Antibody Fv design against Ostreococcus 30S ribosomal protein S15

Target, ribosomal protein S15: MAEFQKSASDTGSSGVQIALLTKRIEGLTAHLIKNKKDYATQRGLKKLLGQRSRLQNYLKKRDFNEYSKVMSGLGLRMK

Starting Fv, numbered sequentially along each chain: VH: QVQLQESGPGLVKPSETLSLTCTVSGFSIRLDLWHWVRQAPGKGLEWLGVILASGYAFYNTPFTSRLTISVDTSKNQFSLKLSSVTAADTAVYYCAREDDYQFDHWGQGTLVTVSS VL: EIVLTQSPDFQSVTPKEKVTITCRASQSVGSLLHWYQQKPDQSPKLLIKHASQLVSGIPSRFSGSGSGTDFTLTINSLEAEDAATYYCQQGNFVPFTFGQGTKLEIK

Folding the sequences together gives this model.
């Protein structure tokens, strides 16, 4: 299985990956509002949220300025 | 219906800056990630970079020193500037919308020729 | 950067026959592998997303399979309009990358 870590070690690439995950998460969330019993999609959503959280923590530690730009640009709350 | 249209000069002199604009209609630029891809004549597709409506951009490694992607949300447009061009930059340039890690909408493409 | 290698580079094919095109990734891309068709002087057109999901409006003679590193695009009964260049694209890693292309021509 390909590892996010190789892509995630690049802070600019990590920012794009967070954006891509956020777009996907928003789509799945909208789908689940209309399909509340789609448990396979719920599991996929939890996995994506975990992946995004790990990238956010990585980026925050490695380059806080980039982290701040990405989070602000996506309208996400900083921790 | 989402439509993307590239515009800009079709001829650029070596060492100058290639400048293109993608106009998005039928969809708000604020809602997606927006990409540039190019294709040299007779060659394959090459991803150049991506921009978010916030102005956050990422460029493919060979282009990091020459490429700038920008966005104008009030005009529903995003743009590409590639500096210090050579004949190797002659290509058809596409703008594209990414959805779920693939490109579901493409502009028609515009050929930019780098020539004296 | 993830390299995608397609086979064959070129194939001359007879209508009604089955065509198989392969794409191999230098590292696993999971199921985030997509297929495009490009006719001369046209923009690429998405055919298959996520390895095997047929895009709405694409004829059912097109199908995709695979995961990880090995992927296949199949055209079950080739039609003359399918003469084009086909590209795979991975979306699992940034930068996104494309295969070198497979050109299909009609005999």
């Amino acid at each position: 299985m390909a590892e996010f870590q190789k892509s995630a070690s690049d802070t600019g690439s990590s920012g794009v990956q967070i954006a891509l995950l956020t777009k996907r998460i928003e789509g799945l969330t909208a789908h689940l509002i209309k399909n509340k019993k789609d448990y396979a999609t719920q599991r996929g959503l939890k996995k994506l949220l975990g992946q995004r959280s790990r990238l956010q923590n990585y980026l925050k530690k490695r380059d806080f300025n980039e982290y701040s730009k990405v989070m602000s640009g996506l309208g996400l709350r900083m921790k | 219906q989402v439509q993307l249209q590239e515009s800009g000069p079709g001829l650029v002199k070596p060492s100058e800056t290639l400048s293109l604009t993608c106009t998005v209609s039928g969809f708000s630029i604020r809602l997606d990630l927006w990409h540039w891809v190019r294709q040299a004549p007779g060659k394959g597709l090459e991803w150049l970079g991506v921009i978010l409506a916030s102005g956050y951009a990422f460029y493919n490694t060979p282009f990091t020193s020459r490429l700038t992607i920008s966005v104008d949300t009030s005009k529903n447009q995003f743009s590409l500037k590639l500096s210090s061009v050579t004949a190797a930059d002659t290509a058809v340039y596409y703008c594209a919308r990414e959805d779920d890690y693939q490109f579901d909408h493409w502009g028609q493409g515009t050929l930019v020729t780098v020539s004296s | 950067e993830i390299v995608l290698t397609q086979s064959p580079d070129f194939q001359s094919v007879t209508p009604k026959e089955k065509v198989t095109i392969t794409c191999r990734a230098s590292q696993s891309v999971g199921s985030l592998l997509h297929w495009y068709q490009q006719k001369p002087d046209q923009s690429p057109k998405l055919l298959i997303k996520h390895a095997s999901q047929l895009v709405s409006g694409i004829p059912s003679r097109f199908s995709g399979s695979g995961s990880g590193t090995d992927f296949t695009l199949t055209i079950n009964s080739l039609e003359a309009e399918d003469a084009a260049t086909y590209y795979c694209q991975q979306g699992n890693f940034v930068p996104f990358t494309f295969g070198q292309g497979t050109k299909l021509e009609i005999k």

All structures and binding outcomes here were computed, and none was tested by experiment.

1. The first variant combined heavy D32Q, Y56F and A57S with light F93N. Heavy D32 had formed a salt bridge with target K23, heavy Y56 had hydrogen-bonded to target E66 and the G12 backbone, and light F93 had touched target E3. The variant showed greatly reduced predicted binding. It could not be placed reliably, so the cause remained uncertain.

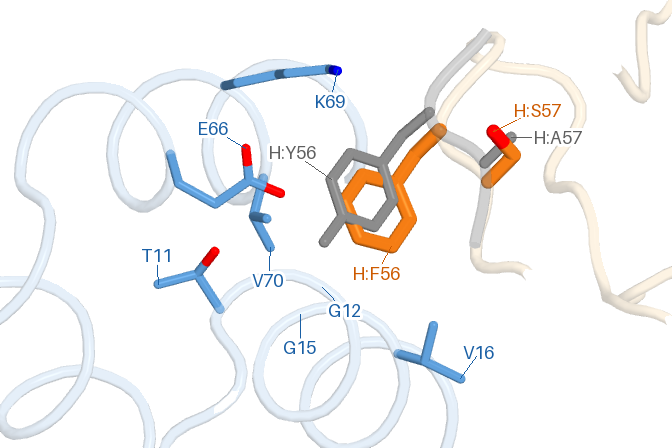
Heavy Y56F and A57S near target G12, V16 and E66, with old side chains gray, new ones orange and target residues blue. These views use one predicted model apiece and draw its polar contacts as dashes; the discussion ignores those that don't recur across predictions.

2. Heavy A57S and Q102Y and light G91S changed residues with no consistent target contact. Once they were made, the modelled interaction was strengthened, and this variant became the baseline. The new residues also made no lasting contact, while heavy D32 lost its salt bridge and heavy E98 eased away from target L20. The contacts did not explain the gain.

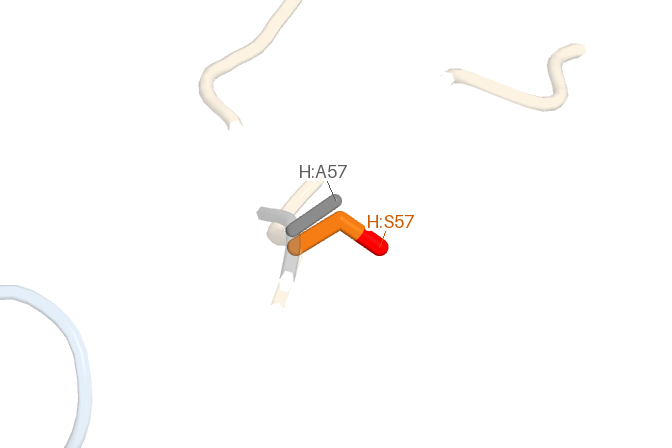
Heavy A57S, with no target residue near enough to draw.

3. Heavy Y56F removed the hydroxyl from the ring bonded to target G12 and E66, and heavy F58Y added one to the ring lying against target G12, S13 and V16. With these edits, predicted affinity fell. Heavy F56 gained packing against target V16 and K69, and heavy Y58 hydrogen-bonded to target D10. In this background, those gains may not have repaid the lost hydrogen bonds.

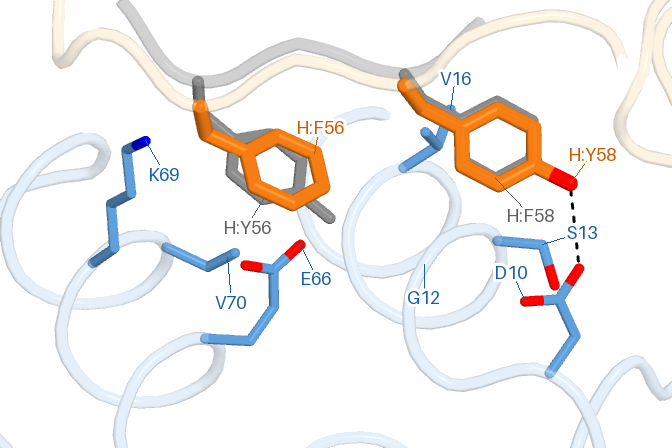
Heavy Y56F and F58Y near target D10, G12, V16 and E66.

4. Heavy L31E, S54T and D100V altered, respectively, a residue bonded through its backbone to target K23, one resting on target G73, and the salt-bridge partner of target R24. The set fell far below the baseline in predicted binding. No dependable pose emerged. Valine cannot pair with arginine's charge, which may have contributed.

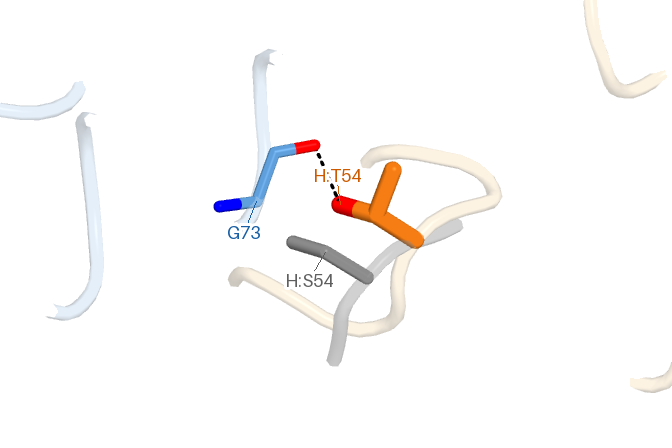
Heavy S54T near target G73.

5. Heavy L33V shortened a leucine lying against target L20 and K23, and light P95F replaced a proline without regular target contact. These edits left the Fv a much weaker predicted binder, with no clear placement. Valine's shorter reach or a changed CDR-L3 shape could have been responsible.

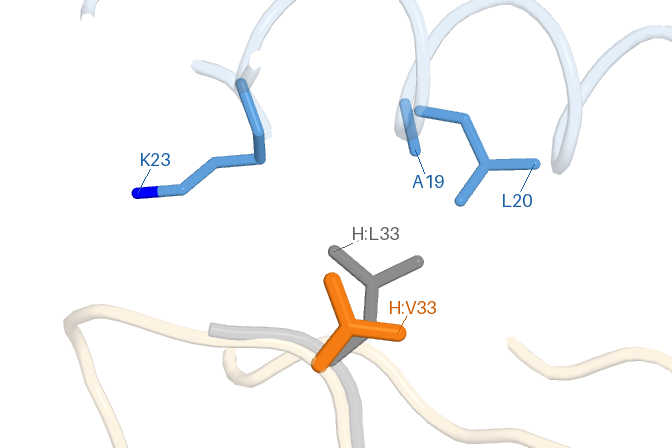
Heavy L33V, overlaid on the baseline pose, near target A19, L20 and K23.

6. Heavy L52I, Y56N, D100S and Y101F came together. In that order, the old residues had contacted target A19 and L74, the patch around G12 and E66, R24, and L20. The variant showed sharply reduced computed binding. Its position was unresolved, though losing both an aromatic ring and a salt bridge was a plausible cost.

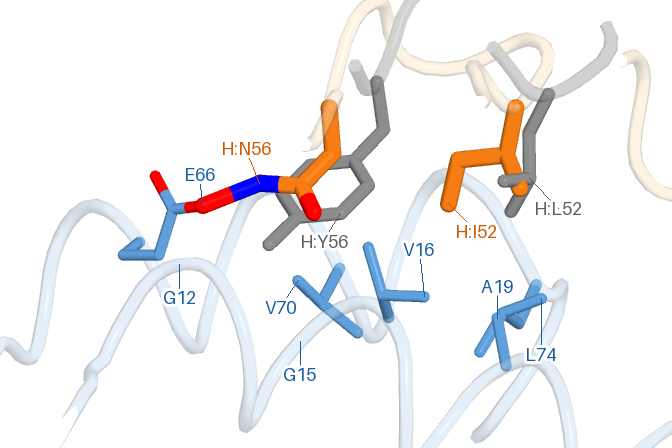
Heavy Y56N and L52I near target G12, A19, E66 and L74.

7. Heavy Y56M, F58K and D100F accompanied light L32W. The old heavy rings had covered target G12 and its neighbours, heavy D100 had paired with target R24, and light L32 had touched target M1. Once these edits were made, the modelled interaction was severely undermined. No trustworthy pose remained, perhaps because both CDR-H2 rings and the charge pair were gone.

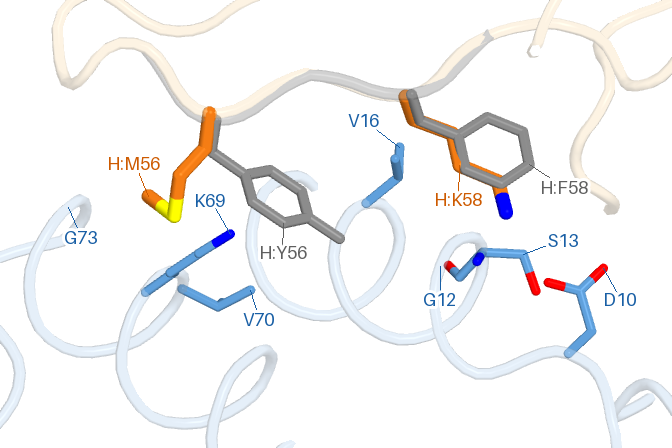
Heavy Y56M and F58K, overlaid on the baseline pose, near target G12, V16 and V70.

8. Next came heavy L31N, F58Y, E98A and Y101G. Heavy L31 had bonded to target K23 and heavy F58 had covered target V16, while heavy Y101 and, marginally, E98 had met target L20. With these edits, expected affinity dropped. The Fv adopted a different pose, with heavy Y58 against target E26 and T29 and heavy G101 grazing target I33. Removing the ring at heavy 101 may have loosened the original arrangement.

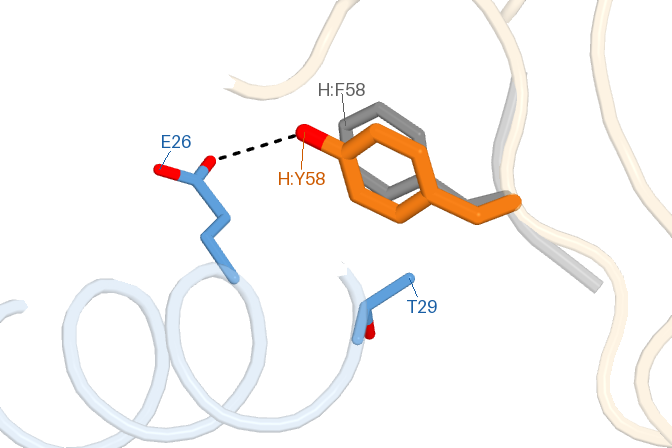
Heavy F58Y near target E26 and T29, with the baseline overlaid on the variant's pose.

9. Heavy L33S replaced the leucine against target L20 and K23, and heavy F58K replaced the ring over target G12, S13 and V16. The pair greatly underperformed the baseline in predicted binding. The pose shifted, heavy S33 only brushed its former partners, and heavy K58 kept target V16 while forming a salt bridge with target E66. That charge pair apparently could not offset the lost hydrophobic packing.

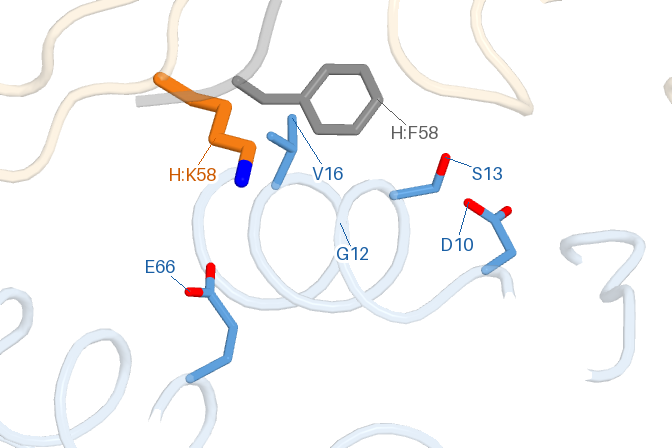
Heavy F58K near target G12, S13, V16 and E66.

10. Heavy L31G and E98I were combined with heavy Y56F and F58Y. Heavy L31 had bonded through its backbone to target K23, heavy E98 had scarcely reached target L20, and both rings had contacted target G12. The edits left the Fv a stronger predicted binder, and all entered the baseline. Heavy G31 kept the backbone bond, heavy I98 packed against target L20, both rings met target V16, and heavy D32 regained its salt bridge. Because the ring edits alone had lost in variant 3, heavy L31G, E98I or both made the difference. Isoleucine plausibly suited a leucine neighbour better than charged glutamate did.

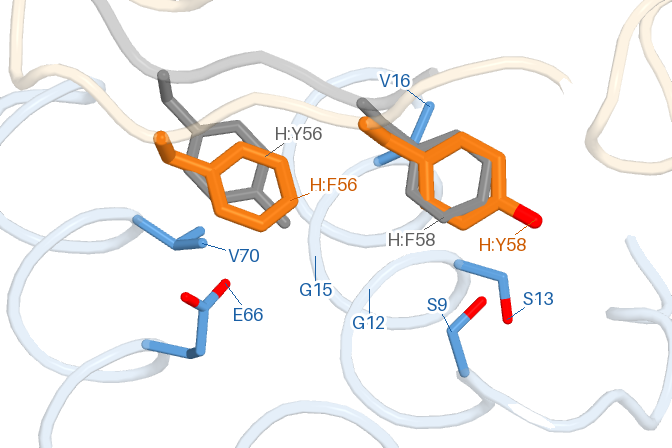
Heavy Y56F and F58Y near target G12, S13, V16 and V70.

11. Heavy L52I and D100I joined light N92Y. Heavy L52 had touched target A19 and L74, heavy D100 had paired with target R24, and the light N92 backbone had bonded to target Q17. The variant showed much poorer predicted binding. Heavy I52 lost target A19, heavy I100 merely packed against target K23 and R24, and light Y92 engaged target E3, F4 and Q5 instead. The new packing probably did not replace the lost interactions.

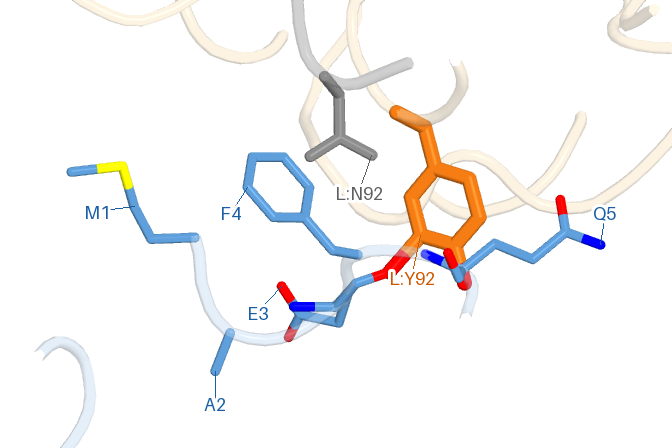
Light N92Y near target E3, F4 and Q5.

12. Heavy G31T, F56Y and I98F changed residues contacting target K23, the patch around V16 and V70, and L20, respectively. Once they were made, the computed interaction was greatly weakened, leaving no reliable pose. Each edit added bulk, so crowding was possible, although earlier baselines had accommodated heavy Y56.

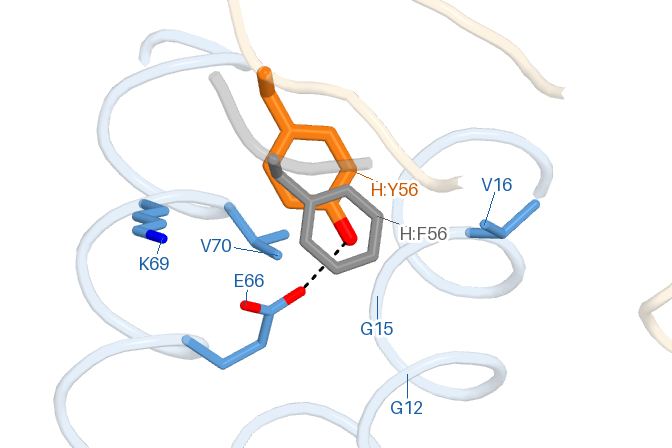
Heavy F56Y near target V16, E66, K69 and V70.

13. Heavy L33F came with light N92H and F93H. The leucine had rested on target A19 and L20, while light N92 had bonded to target Q17 and light F93 had skimmed it. With these edits, predicted affinity fell steeply, and the complex was poorly defined. Together with variants 5 and 9, this suggested that leucine fitted heavy 33 closely, though that position was never edited alone.

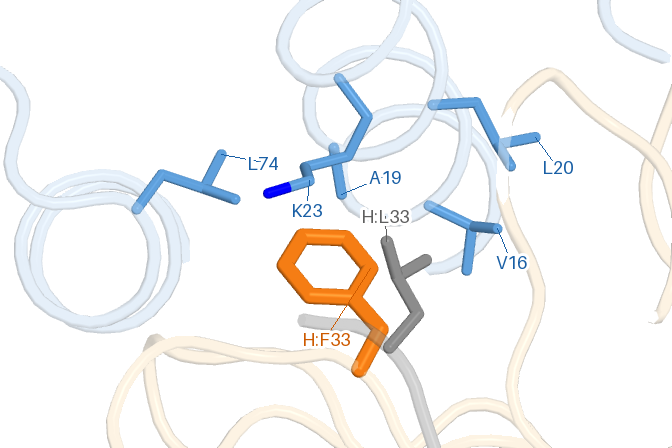
Heavy L33F, overlaid on the baseline pose, near target A19, L20 and K23.

14. Heavy V50K replaced a valine just reaching target V16, and light F96V removed a ring from against target L20. The pair stood far below the baseline in modelled binding and yielded no credible pose. A charge beside nonpolar surface and reduced packing were both possible causes.

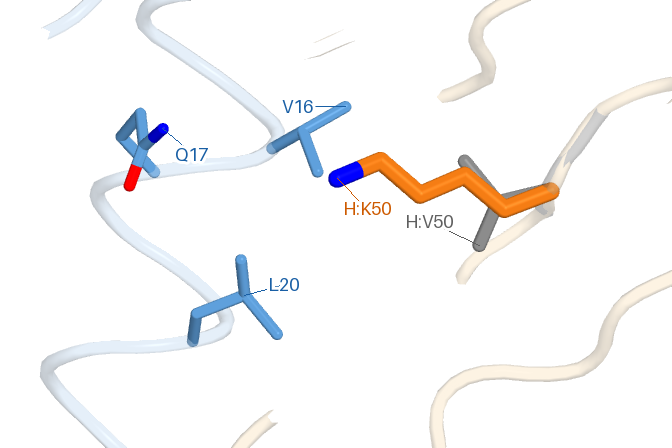
Heavy V50K, overlaid on the baseline pose, near target V16, Q17 and L20.

15. Heavy D32N neutralized the salt-bridge partner of target K23, and light F93N replaced a ring that only grazed target Q17. They left the Fv a stronger predicted binder and were carried forward. Heavy N32 hydrogen-bonded to target K23, while light N93 stayed peripheral. Heavy G31 gained a backbone-to-backbone hydrogen bond with target G73, and heavy L33 and L52 extended their packing, although heavy I98 lost its packing on target L20. A closer fit around target K23 and G73 may explain the gain, but neither edit was isolated.

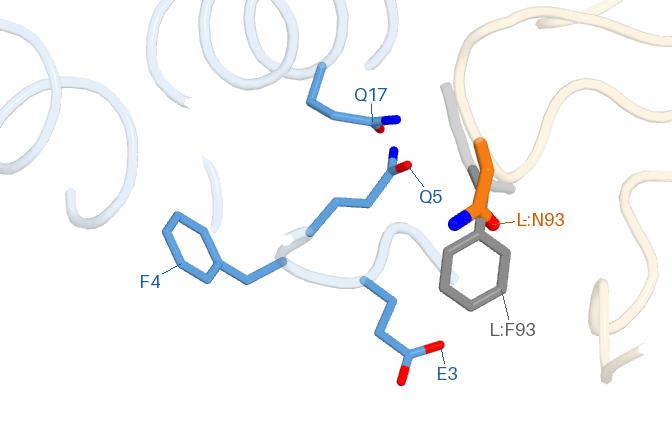
Light F93N near target E3, F4, Q5 and Q17.

16. Heavy G31E, Y58R and Y101N replaced the glycine bonded to target K23 and G73, the ring over target G12, S13 and V16, and the ring against target L20 and R24. The variant showed far weaker expected binding and could not be positioned with confidence. Exchanging broad rings for charged or small polar side chains probably sacrificed packing.

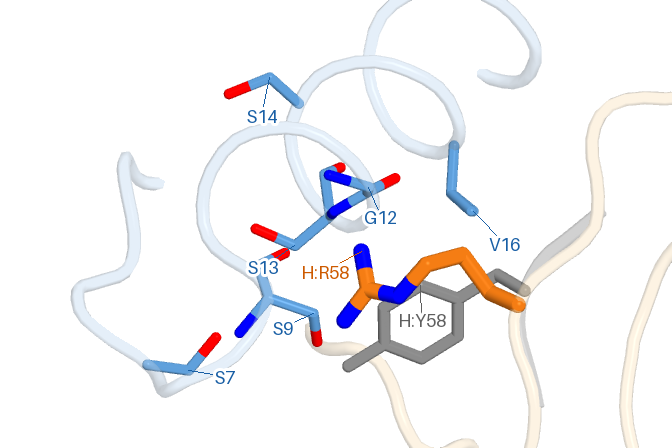
Heavy Y58R, overlaid on the baseline pose, near target G12, S13 and V16.

17. Heavy F56Y and Y58F and light S91G and N93F restored starting residues. The heavy rings had shared target G12 and V16, while light S91 and N93 had brushed target L20 and Q17, respectively. Once these edits were made, the predicted interaction was greatly undermined. Heavy Y56 bonded to the target G12 backbone but lost target V16 and K69, and light F93 touched target S7. Heavy G31 and L52 lost their contacts with target G73, suggesting a poorer fit along that edge.

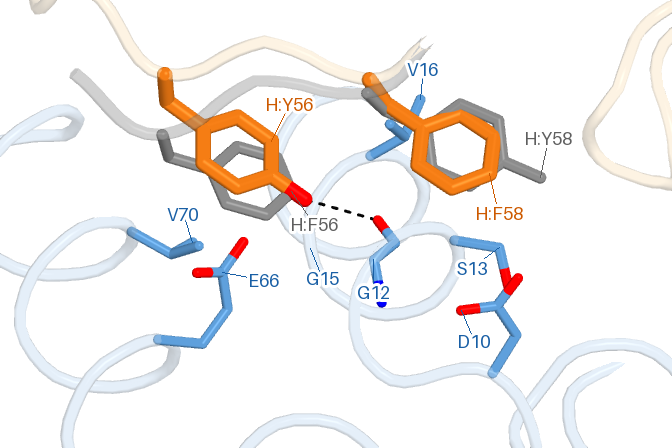
Heavy F56Y and Y58F near target D10, G12, V16 and E66.

Variant 15 was the best design overall, with far better predicted binding than the start. It carried heavy L31G, D32N, Y56F, A57S, F58Y, E98I and Q102Y, plus light G91S and F93N.

Final Fv: VH: QVQLQESGPGLVKPSETLSLTCTVSGFSIRGNLWHWVRQAPGKGLEWLGVILASGFSYYNTPFTSRLTISVDTSKNQFSLKLSSVTAADTAVYYCARIDDYYFDHWGQGTLVTVSS VL: EIVLTQSPDFQSVTPKEKVTITCRASQSVGSLLHWYQQKPDQSPKLLIKHASQLVSGIPSRFSGSGSGTDFTLTINSLEAEDAATYYCQQSNNVPFTFGQGTKLEIK

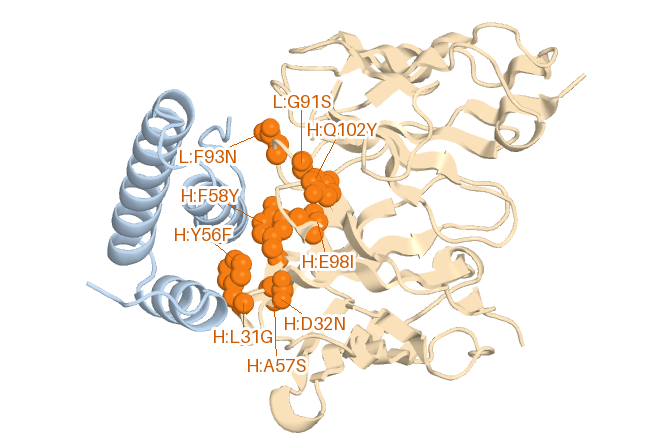
The final complex, with the target pale blue, the binder pale orange and side chains that differ from the start as orange spheres.

The predictions favored covering the nonpolar helical surface formed by target V16, A19, L20, V70 and L74. Leucines at heavy 33 and 52, valine at light 94, and aromatic rings at heavy 56, 58 and 101 and light 96 supplied that cover. Heavy F56 with Y58 was favored only alongside heavy G31 and I98.

Around this core, they favored aspartate at heavy 100 opposite target R24, a hydrogen-bonding side chain at heavy 32 for target K23, and small residues at heavy 31 and 54 bonding to the target G73 backbone. Light N92 held target Q17 through its backbone.

They disfavored variants that resized heavy L33, put positive charge at heavy 50 or 58, removed the acid at heavy 100, or stripped the core of a ring. Every variant combined edits, so these preferences for individual positions remain inferences.